# A minibinder against an MmcQ/YjbR family protein

The surface covered by the binder combined a largely hydrophobic patch of β-strands, edged with charged side chains, and a neighbouring loop rich in polar groups. It belonged to an MmcQ/YjbR family DNA-binding protein from Rathayibacter.

Target sequence: MDSDELARVLGEFPGAEAEFPFGPQTRVWKVGSRIFALEMERHGRPVVSVKALPENVVHLVAGVAGIEPGYHLNKRHWVTVDTGGLVEDGLVVELVTESHAIVVAKLPRRLRLALDGTSNGSFNDERGSGGVAG

Starting 84-residue binder: MSEELREALREIRRLFREFEREAGRAVRRGAREEAFERFADRASEIFDELGLPTFMYDGRSLAVYDPDDGAWIIIPLEALLRAQ

This is the structural model for those sequences.
């Protein structure tokens, strides 16, 4: 998958912010205070590391060439996915999409509601500092 | 520096010393890399349990995120061995 196209997909997720802790060759994607995608190189090839449900980690690693347990990451919850052509583009998109969803689901309720777009034109039924209490 | 990051770094230093002892006993060429991946697996889990973004690693240094400053901190691995 082209690296510019992948970055565009990642950047379109709600609340996604890109950071470069080691410079332009390593890109980290956060939502809230958590990482949902890490772009880097592994053995000279582009990869993206993403979260997945533990049962899916097992199936992906066993069944898809170009997917391995999270490199330099927790092996039960992360996979590292080749983006240089070994893994179909559609699957790469599915995996980054699922990772964003997994991370968002673990954010505090206030942050999740903010990401659902308090700017989607639904503000007229509650104005002011009423908060997010249930 | 946030209290969560301070706690994570204390645990990381302890785990890294354990890694160095395991790596010092390694006799097979892949064994050091495997020991590092066990360290990274456990370290990544600690960051997640403390609610921190996981760390990044470039082959020489860790990048850890301090939510109090909104900035990444670069820690060379050798600094982990010297910090007492």
């Amino acid at each position: 998958m082209d690296s510019d196209e992948l970055a565009r997909v990642l950047g379109e997720f709600p609340g996604a912010e890109a950071e470069f802790p080691f410079g332009p060759q390593t890109r980290v994607w956060k939502v809230g205070s958590r990482i949902f995608a890490l772009e880097m190189e592994r053995h000279g090839r582009p990869v993206v590391s993403v979260k997945a449900l533990p049962e899916n980690v097992v199936h992906l690693v066993a069944g898809v060439a170009g997917i391995e347990p999270g490199y330099h990451l927790n092996k039960r919850h992360w996979v590292t996915v080749d983006t240089g052509g070994l893994v179909e583009d559609g699957l790469v998109v599915e995996l980054v999409t699922e990772s964003h969803a997994i991370v968002v689901a673990k954010l505090p309720r206030r942050l999740r509601l903010a990401l659902d777009g308090t700017s989607n034109g639904s503000f007229n039924d509650e104005r002011g500092s009423g908060g997010v209490a249930g | 520096m946030s209290e969560e990051l301070r706690e994570a770094l204390r645990e990381i230093r302890r785990l890294f010393r354990e890694f160095e002892r395991e790596a010092g006993r390694a006799v097979r060429r892949g064994a050091r890399e495997e020991a590092f991946e066990r360290f990274a697996d456990r370290a990544s889990e600690i960051f997640d349990e403390l609610g921190l973004p996981t760390f990044m690693y470039d082959g020489r240094s860790l990048a850890v995120y301090d939510p109090d400053d909104g900035a990444w901190i670069i820690i060379p691995l050798e600094a982990l061995l010297r910090a007492q």

All structures and outcomes described here were computed from models of the interface, not measured.

Initially, the binder's second helix lay along the target loop from Tyr71 to Lys75, while its strands covered target Pro21, Phe22, Val28 and Ile35. Each mutant was made from, and compared with, the best design so far, called the incumbent. All mutations were in the binder.

## The second helix and the adjoining sheet

The mutant p.Gly51Tyr + p.Asp58Leu + p.Leu62Met was far less likely to bind, by the model. Binder Gly51 had grazed target Ser33 and Arg34, while Asp58 rested on target Phe22 and Leu62 just reached it. The mutant could not be placed reliably, so no new contacts explained the loss.

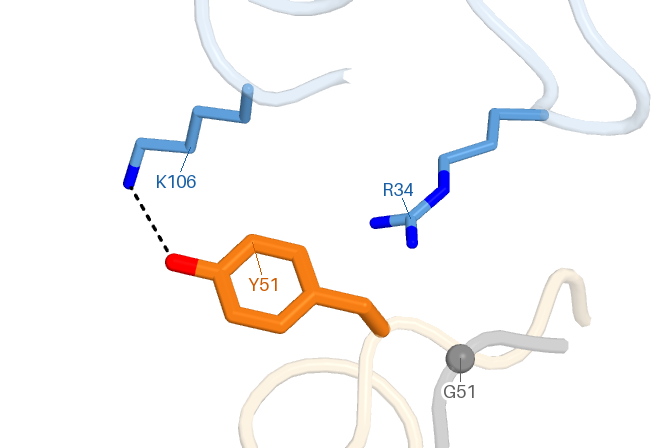
The p.Gly51Tyr site, with the old side chain gray, the new one orange, and target Arg34 and Lys106 blue. Each close-up shows one of several predicted models, with close polar atoms joined by dashes; some don't hold up in repeat predictions, and the text doesn't count them.

The pair p.Glu37Arg + p.Met56Asp was predicted to destabilize the complex greatly. Binder Glu37 had formed a salt bridge with target Lys75, and Met56 had lain among target Pro21, Phe22, Val28 and Leu38. No dependable arrangement emerged, but either reversing the charge beside a lysine or burying a carboxylate could have been costly.

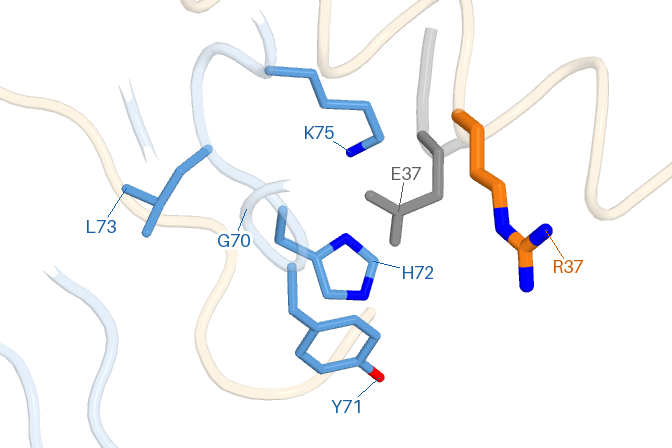
The p.Glu37Arg mutation beside target Tyr71, His72 and Lys75.

The combination p.Asp41Ser + p.Met56Ile was predicted to be helpful and became the incumbent. Binder Ser41 kept the aspartate's hydrogen bond to the backbone of target Lys75 but gave up its contacts with target Asn74. Ile56 lay against target His72, away from the patch that methionine had covered, and binder Phe55 gained contacts there with target Pro21 and Val28. This repacking may have helped, although neither mutation was tested alone.

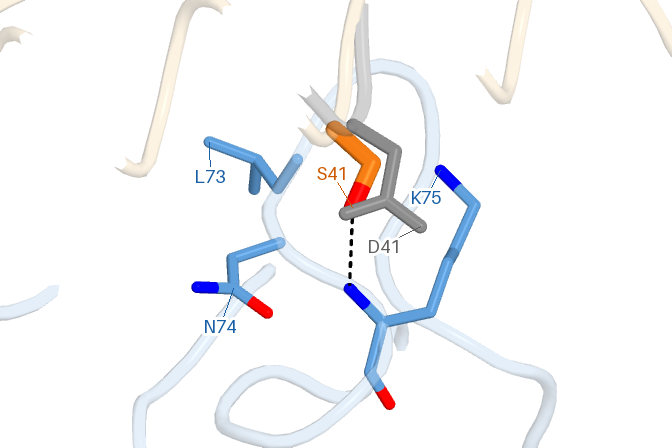
The p.Asp41Ser mutation with target Leu73, Asn74 and Lys75.

With p.Glu45Asn + p.Trp72Leu, the model made binding much less likely. Binder Trp72 had hydrogen-bonded to target Glu19 and covered Pro21 and Val28, whereas leucine retained only Pro21. Asn45 formed a hydrogen bond to target Asn74, which glutamate had only brushed, but the binder shifted as a whole. The broad indole, with its hydrogen-bond donor, may have helped to hold the sheet in place.

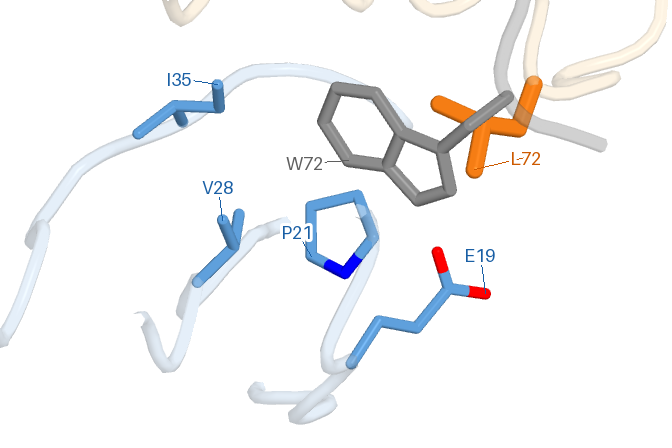
The p.Trp72Leu mutation with target Glu19, Pro21, Val28 and Ile35.

## The target's histidine loop and the patch beside it

A large destabilization was predicted for p.Glu37Thr + p.Leu52Ser. Binder Glu37 had hydrogen-bonded to the side chain and backbone of target His72 while pairing with Lys75. Threonine, short and neutral, scarcely reached either. Binder position 52 was marginal before and after, making the lost carboxylate the likelier cause.

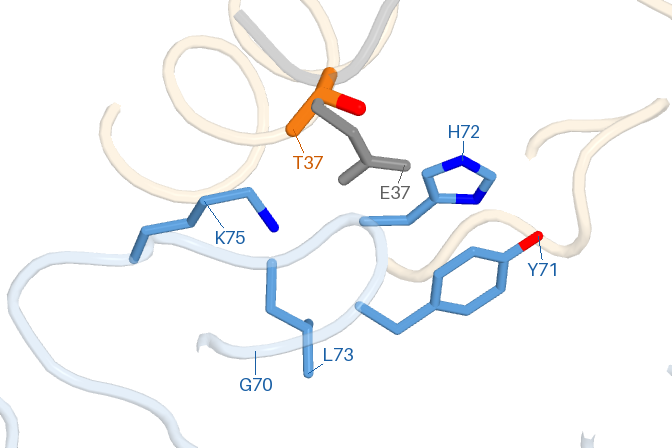
The p.Glu37Thr mutation facing the target loop from Gly70 to Lys75.

The mutant p.Glu37Asp + p.Ser41Ala was predicted to be harmful. Binder Asp37 kept the salt bridge to target Lys75 and the bond to the His72 backbone, but missed the hydrogen bond to the histidine ring. Ala41 touched target Lys75 without serine's hydrogen bond. Retaining the charge may have limited the damage, but it did not preserve the whole polar network.

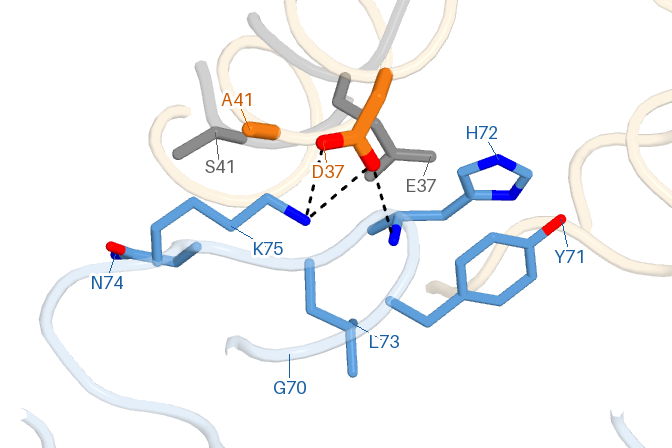
The p.Glu37Asp + p.Ser41Ala mutations with target His72, Asn74 and Lys75.

By the model, p.Glu37His + p.Leu52Thr was far less likely to bind. Its position on the target was too uncertain to interpret. Binder Leu52 had hardly met the target, so suspicion fell on His37, which would be mostly neutral and a poor partner for target Lys75.

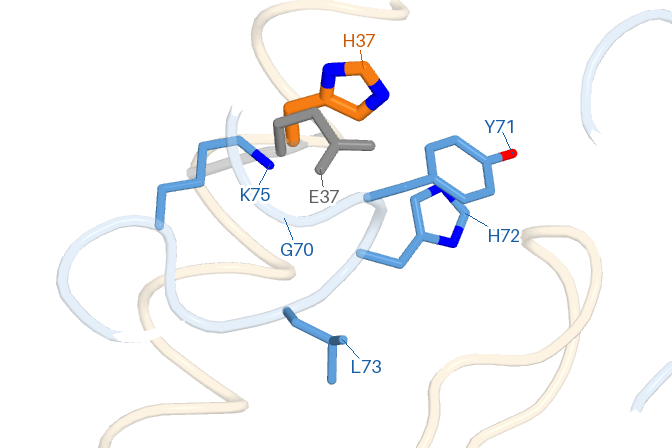
The p.Glu37His mutation near target His72 and Lys75.

Together, p.Ser41Glu + p.Glu45Met + p.Phe55Tyr were predicted to be very harmful. Binder Glu41 lost serine's hydrogen bond to target Lys75, and Met45 settled against target Asn74. Tyr55 kept phenylalanine's contacts with target Phe22, Thr26 and Leu38, but exchanged Pro21 and Val28 for Met40. Because both helix and sheet contacts changed, no single mutation could be blamed.

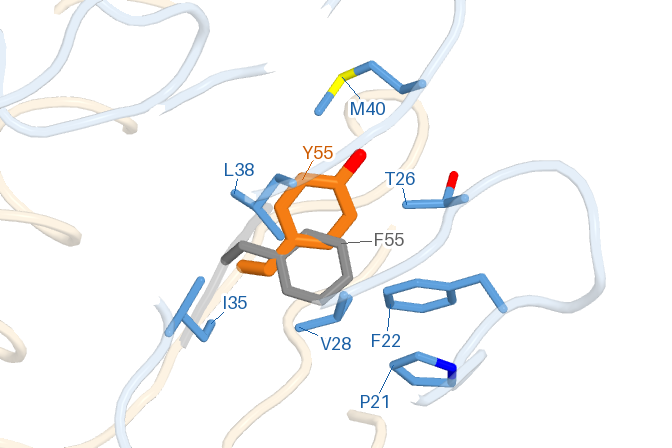
The p.Phe55Tyr mutation among target Pro21, Phe22, Val28, Leu38 and Met40.

The mutant p.Phe36Trp + p.Glu37Tyr + p.Tyr65Phe was predicted to destabilize the complex severely. Binder Trp36 lay on target His72 as phenylalanine had, and Phe65 kept target Lys30 while trading Glu19 for Ser33. Tyr37 merely leaned on target Lys75, without the salt bridge or the hydrogen bonds to His72. Aromatic bulk apparently could not replace those polar interactions.

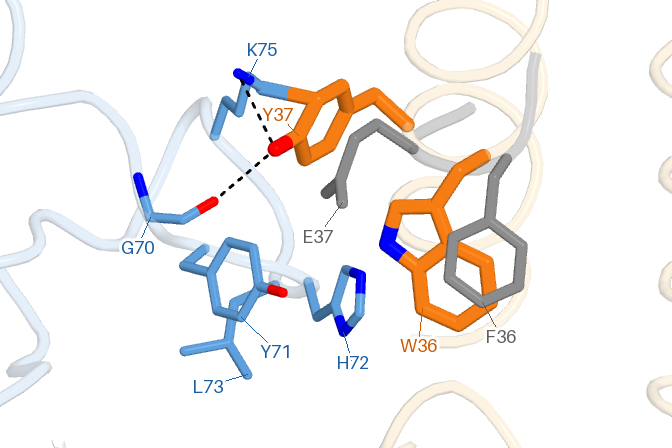
The p.Phe36Trp + p.Glu37Tyr mutations near target His72 and Lys75, with the old binder laid onto the new pose.

Binding became much less likely in the model with p.Phe36Asn + p.Glu37Arg + p.Ser41Arg. The replaced binder residues had gripped target His72 and Lys75, and no trustworthy complex was obtained without them. Arginines beside target Lys75 and Arg76 would plausibly be repelled, while asparagine would offer the histidine less packing surface.

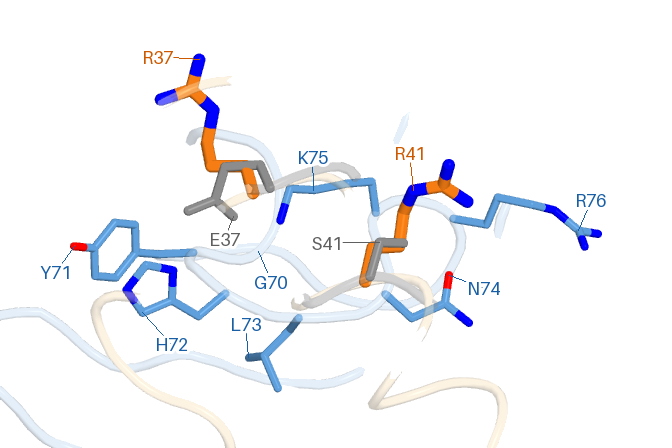
The p.Glu37Arg + p.Ser41Arg mutations near target His72, Lys75 and Arg76, with the mutant laid onto the earlier design's pose.

## The binder's loops and the rim of the interface

The pair p.Glu45Arg + p.Gly59Tyr was predicted to be harmless but no improvement, so the incumbent stayed. Binder Arg45 made fuller contact with target Asn74 than glutamate had. Tyr59 preserved glycine's backbone hydrogen bond to target His72 and added packing against it. These positions seemed to have room for large side chains, without any net reward for the added contact.

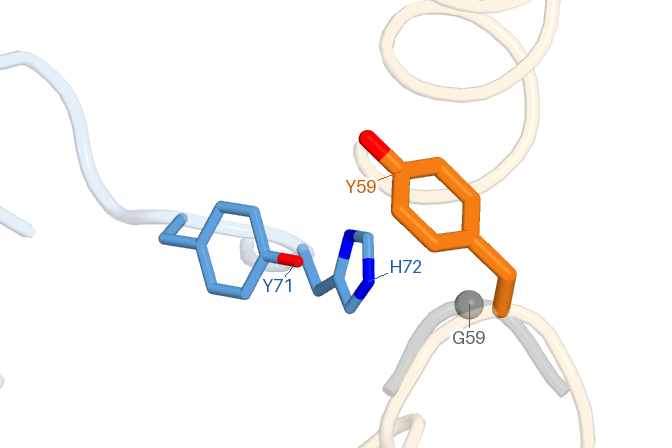
The p.Gly59Tyr mutation beside target Tyr71 and His72.

For p.Gly51Ser + p.Pro53Arg, the prediction was a destabilized complex. Binder Ser51 gained a hydrogen bond to target Arg34. Pro53 had rested on target Ser33 and Ile35, whereas Arg53 bonded to the Ser33 backbone, left Ile35 and brought its positive charge close to Arg34. Repulsion and lost hydrophobic contact may have outweighed the new hydrogen bonds.

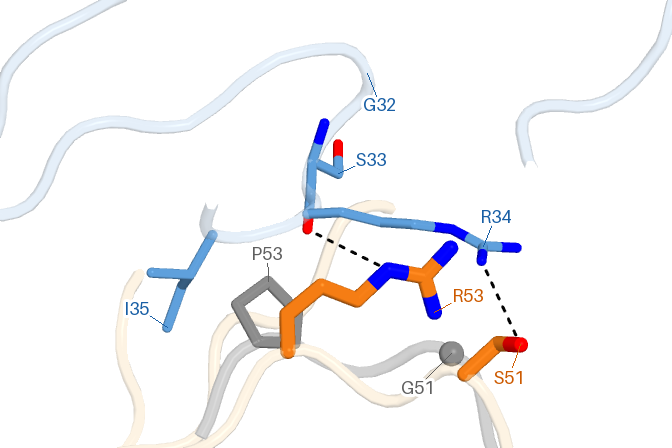
The p.Gly51Ser + p.Pro53Arg mutations with target Ser33, Arg34 and Ile35.

The mutant p.Glu45Asn + p.Ile74Val was less likely to bind, by the model. Binder Asn45 again bonded to target Asn74, and Val74 still touched target Phe22 as isoleucine had. However, binder Phe55 lost target Pro21, Phe22 and Thr26, suggesting that modest substitutions had disturbed packing elsewhere.

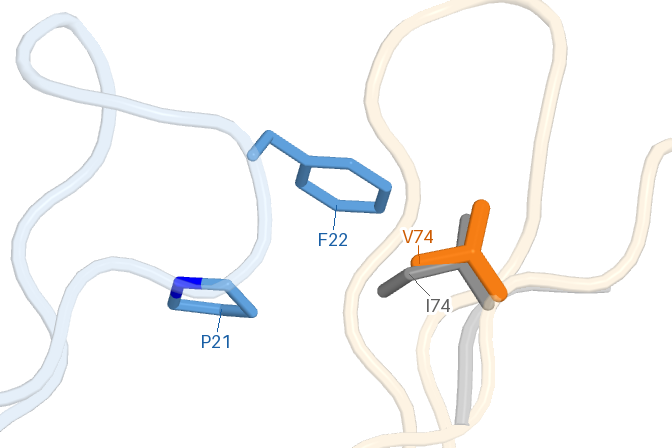
The p.Ile74Val mutation next to target Pro21 and Phe22.

The mutations p.Pro53Ala + p.Ala83Met were predicted to stabilize the complex, and both were carried forward. Binder Ala53 kept contact with target Ile35, added Arg34 and formed a backbone-to-backbone hydrogen bond with Ser33. Binder Phe55 also reached target Ile35. Replacing proline frees a backbone NH and relaxes the chain, which may have let the loop fit better. Binder position 83 made no lasting target contact in either form, although its contribution was not tested separately.

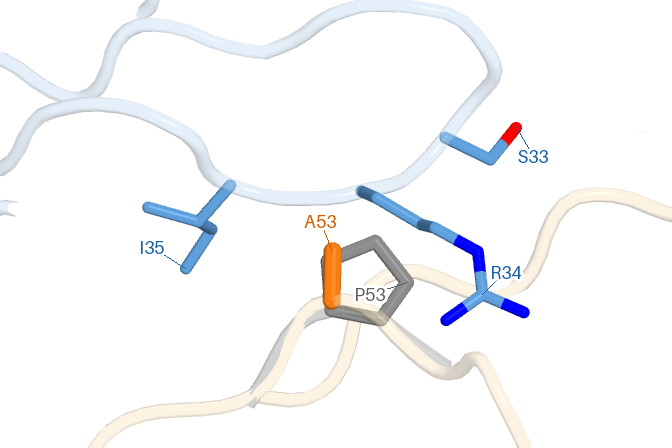
The p.Pro53Ala mutation against target Ser33, Arg34 and Ile35.

## The first strand and the helix carboxylates

The combination p.Glu37Gln + p.Asp48Ala + p.Phe55Tyr was predicted to be strongly harmful. It removed the charges through which binder Glu37 and Asp48 had paired with target Lys75 and Lys51, along with the Asp48 hydrogen bond to target Trp78. Those losses offered a plausible cause, but the modelled complex was too uncertain to show how Tyr55 fitted the hydrophobic patch.

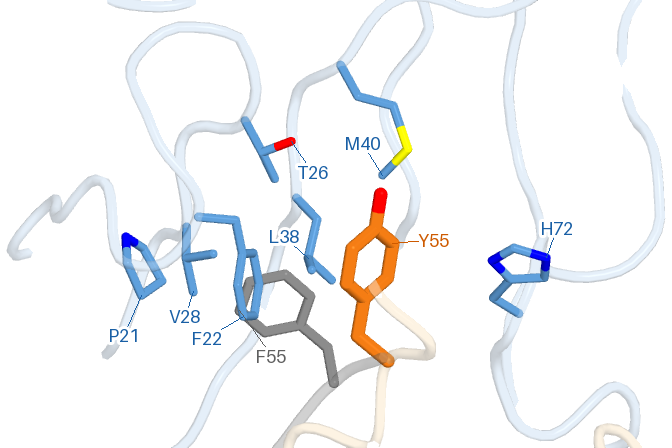
The p.Phe55Tyr mutation with target Phe22, Leu38, Met40 and His72.

The mutant p.Glu37Asp + p.Phe55Tyr + p.Tyr57Asn was more likely to bind, by the model, and replaced the incumbent. Binder Asp37 kept the salt bridge to target Lys75 and this time bonded to both the ring and backbone of His72. Tyr55 left target Pro21, Thr26, Val28 and Ile35, retained Phe22 and Leu38, and reached Met40, His72 and Leu73, with a hydrogen bond to the Tyr71 backbone. Asn57 stayed on target Phe22, and binder Asp58 gained a hydrogen bond to target Tyr71.

Meanwhile, binder Ser41 switched its hydrogen bond to the backbone of target Leu73, and Ala53 lost its bond to target Ser33. Both Asp37 and Tyr55 had appeared in rejected mutants, so their value probably depended on the residues around them.

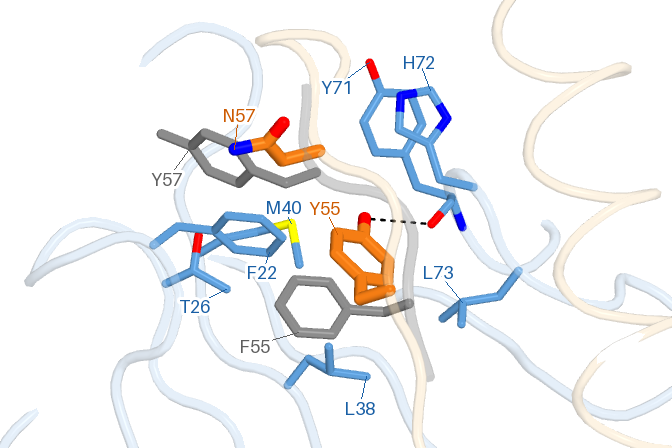
The p.Phe55Tyr + p.Tyr57Asn mutations with target Phe22, Leu38, Met40, Tyr71 and His72.

## The whole interface

This mutant was the best design overall and was far more likely to bind than the starting sequence, by the model, with a confidently predicted interface. It carried p.Glu37Asp + p.Asp41Ser + p.Pro53Ala + p.Phe55Tyr + p.Met56Ile + p.Tyr57Asn + p.Ala83Met.

Final sequence: MSEELREALREIRRLFREFEREAGRAVRRGAREEAFDRFASRASEIFDELGLATYINDGRSLAVYDPDDGAWIIIPLEALLRMQ

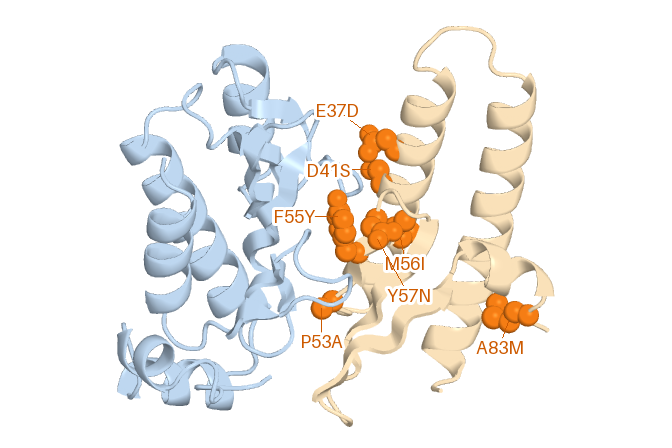
The final complex, with the target pale blue, the binder pale orange and the side chains that differ from the start as orange spheres.

The predictions most consistently favored a carboxylate at binder position 37, facing target His72 and Lys75. Every mutant with a neutral or positive residue there fared far worse, although each carried other mutations too. Along the same helix, the favored designs had Phe36 against target His72, a small hydrogen-bonding serine at 41, and aspartate at 48.

On the binder's sheet, the predictions favored an aromatic ring at 55 over target Phe22 and Leu38, with tyrosine succeeding only alongside Asp37 and Asn57. They also favored keeping tryptophan at 72, between target Glu19 and the hydrophobic patch, and a small residue at loop position 53. The changes to avoid, by inference, were positive charges facing target Lys75 or Arg34, a carboxylate in the hydrophobic patch, and smaller side chains at binder positions 72 and 74.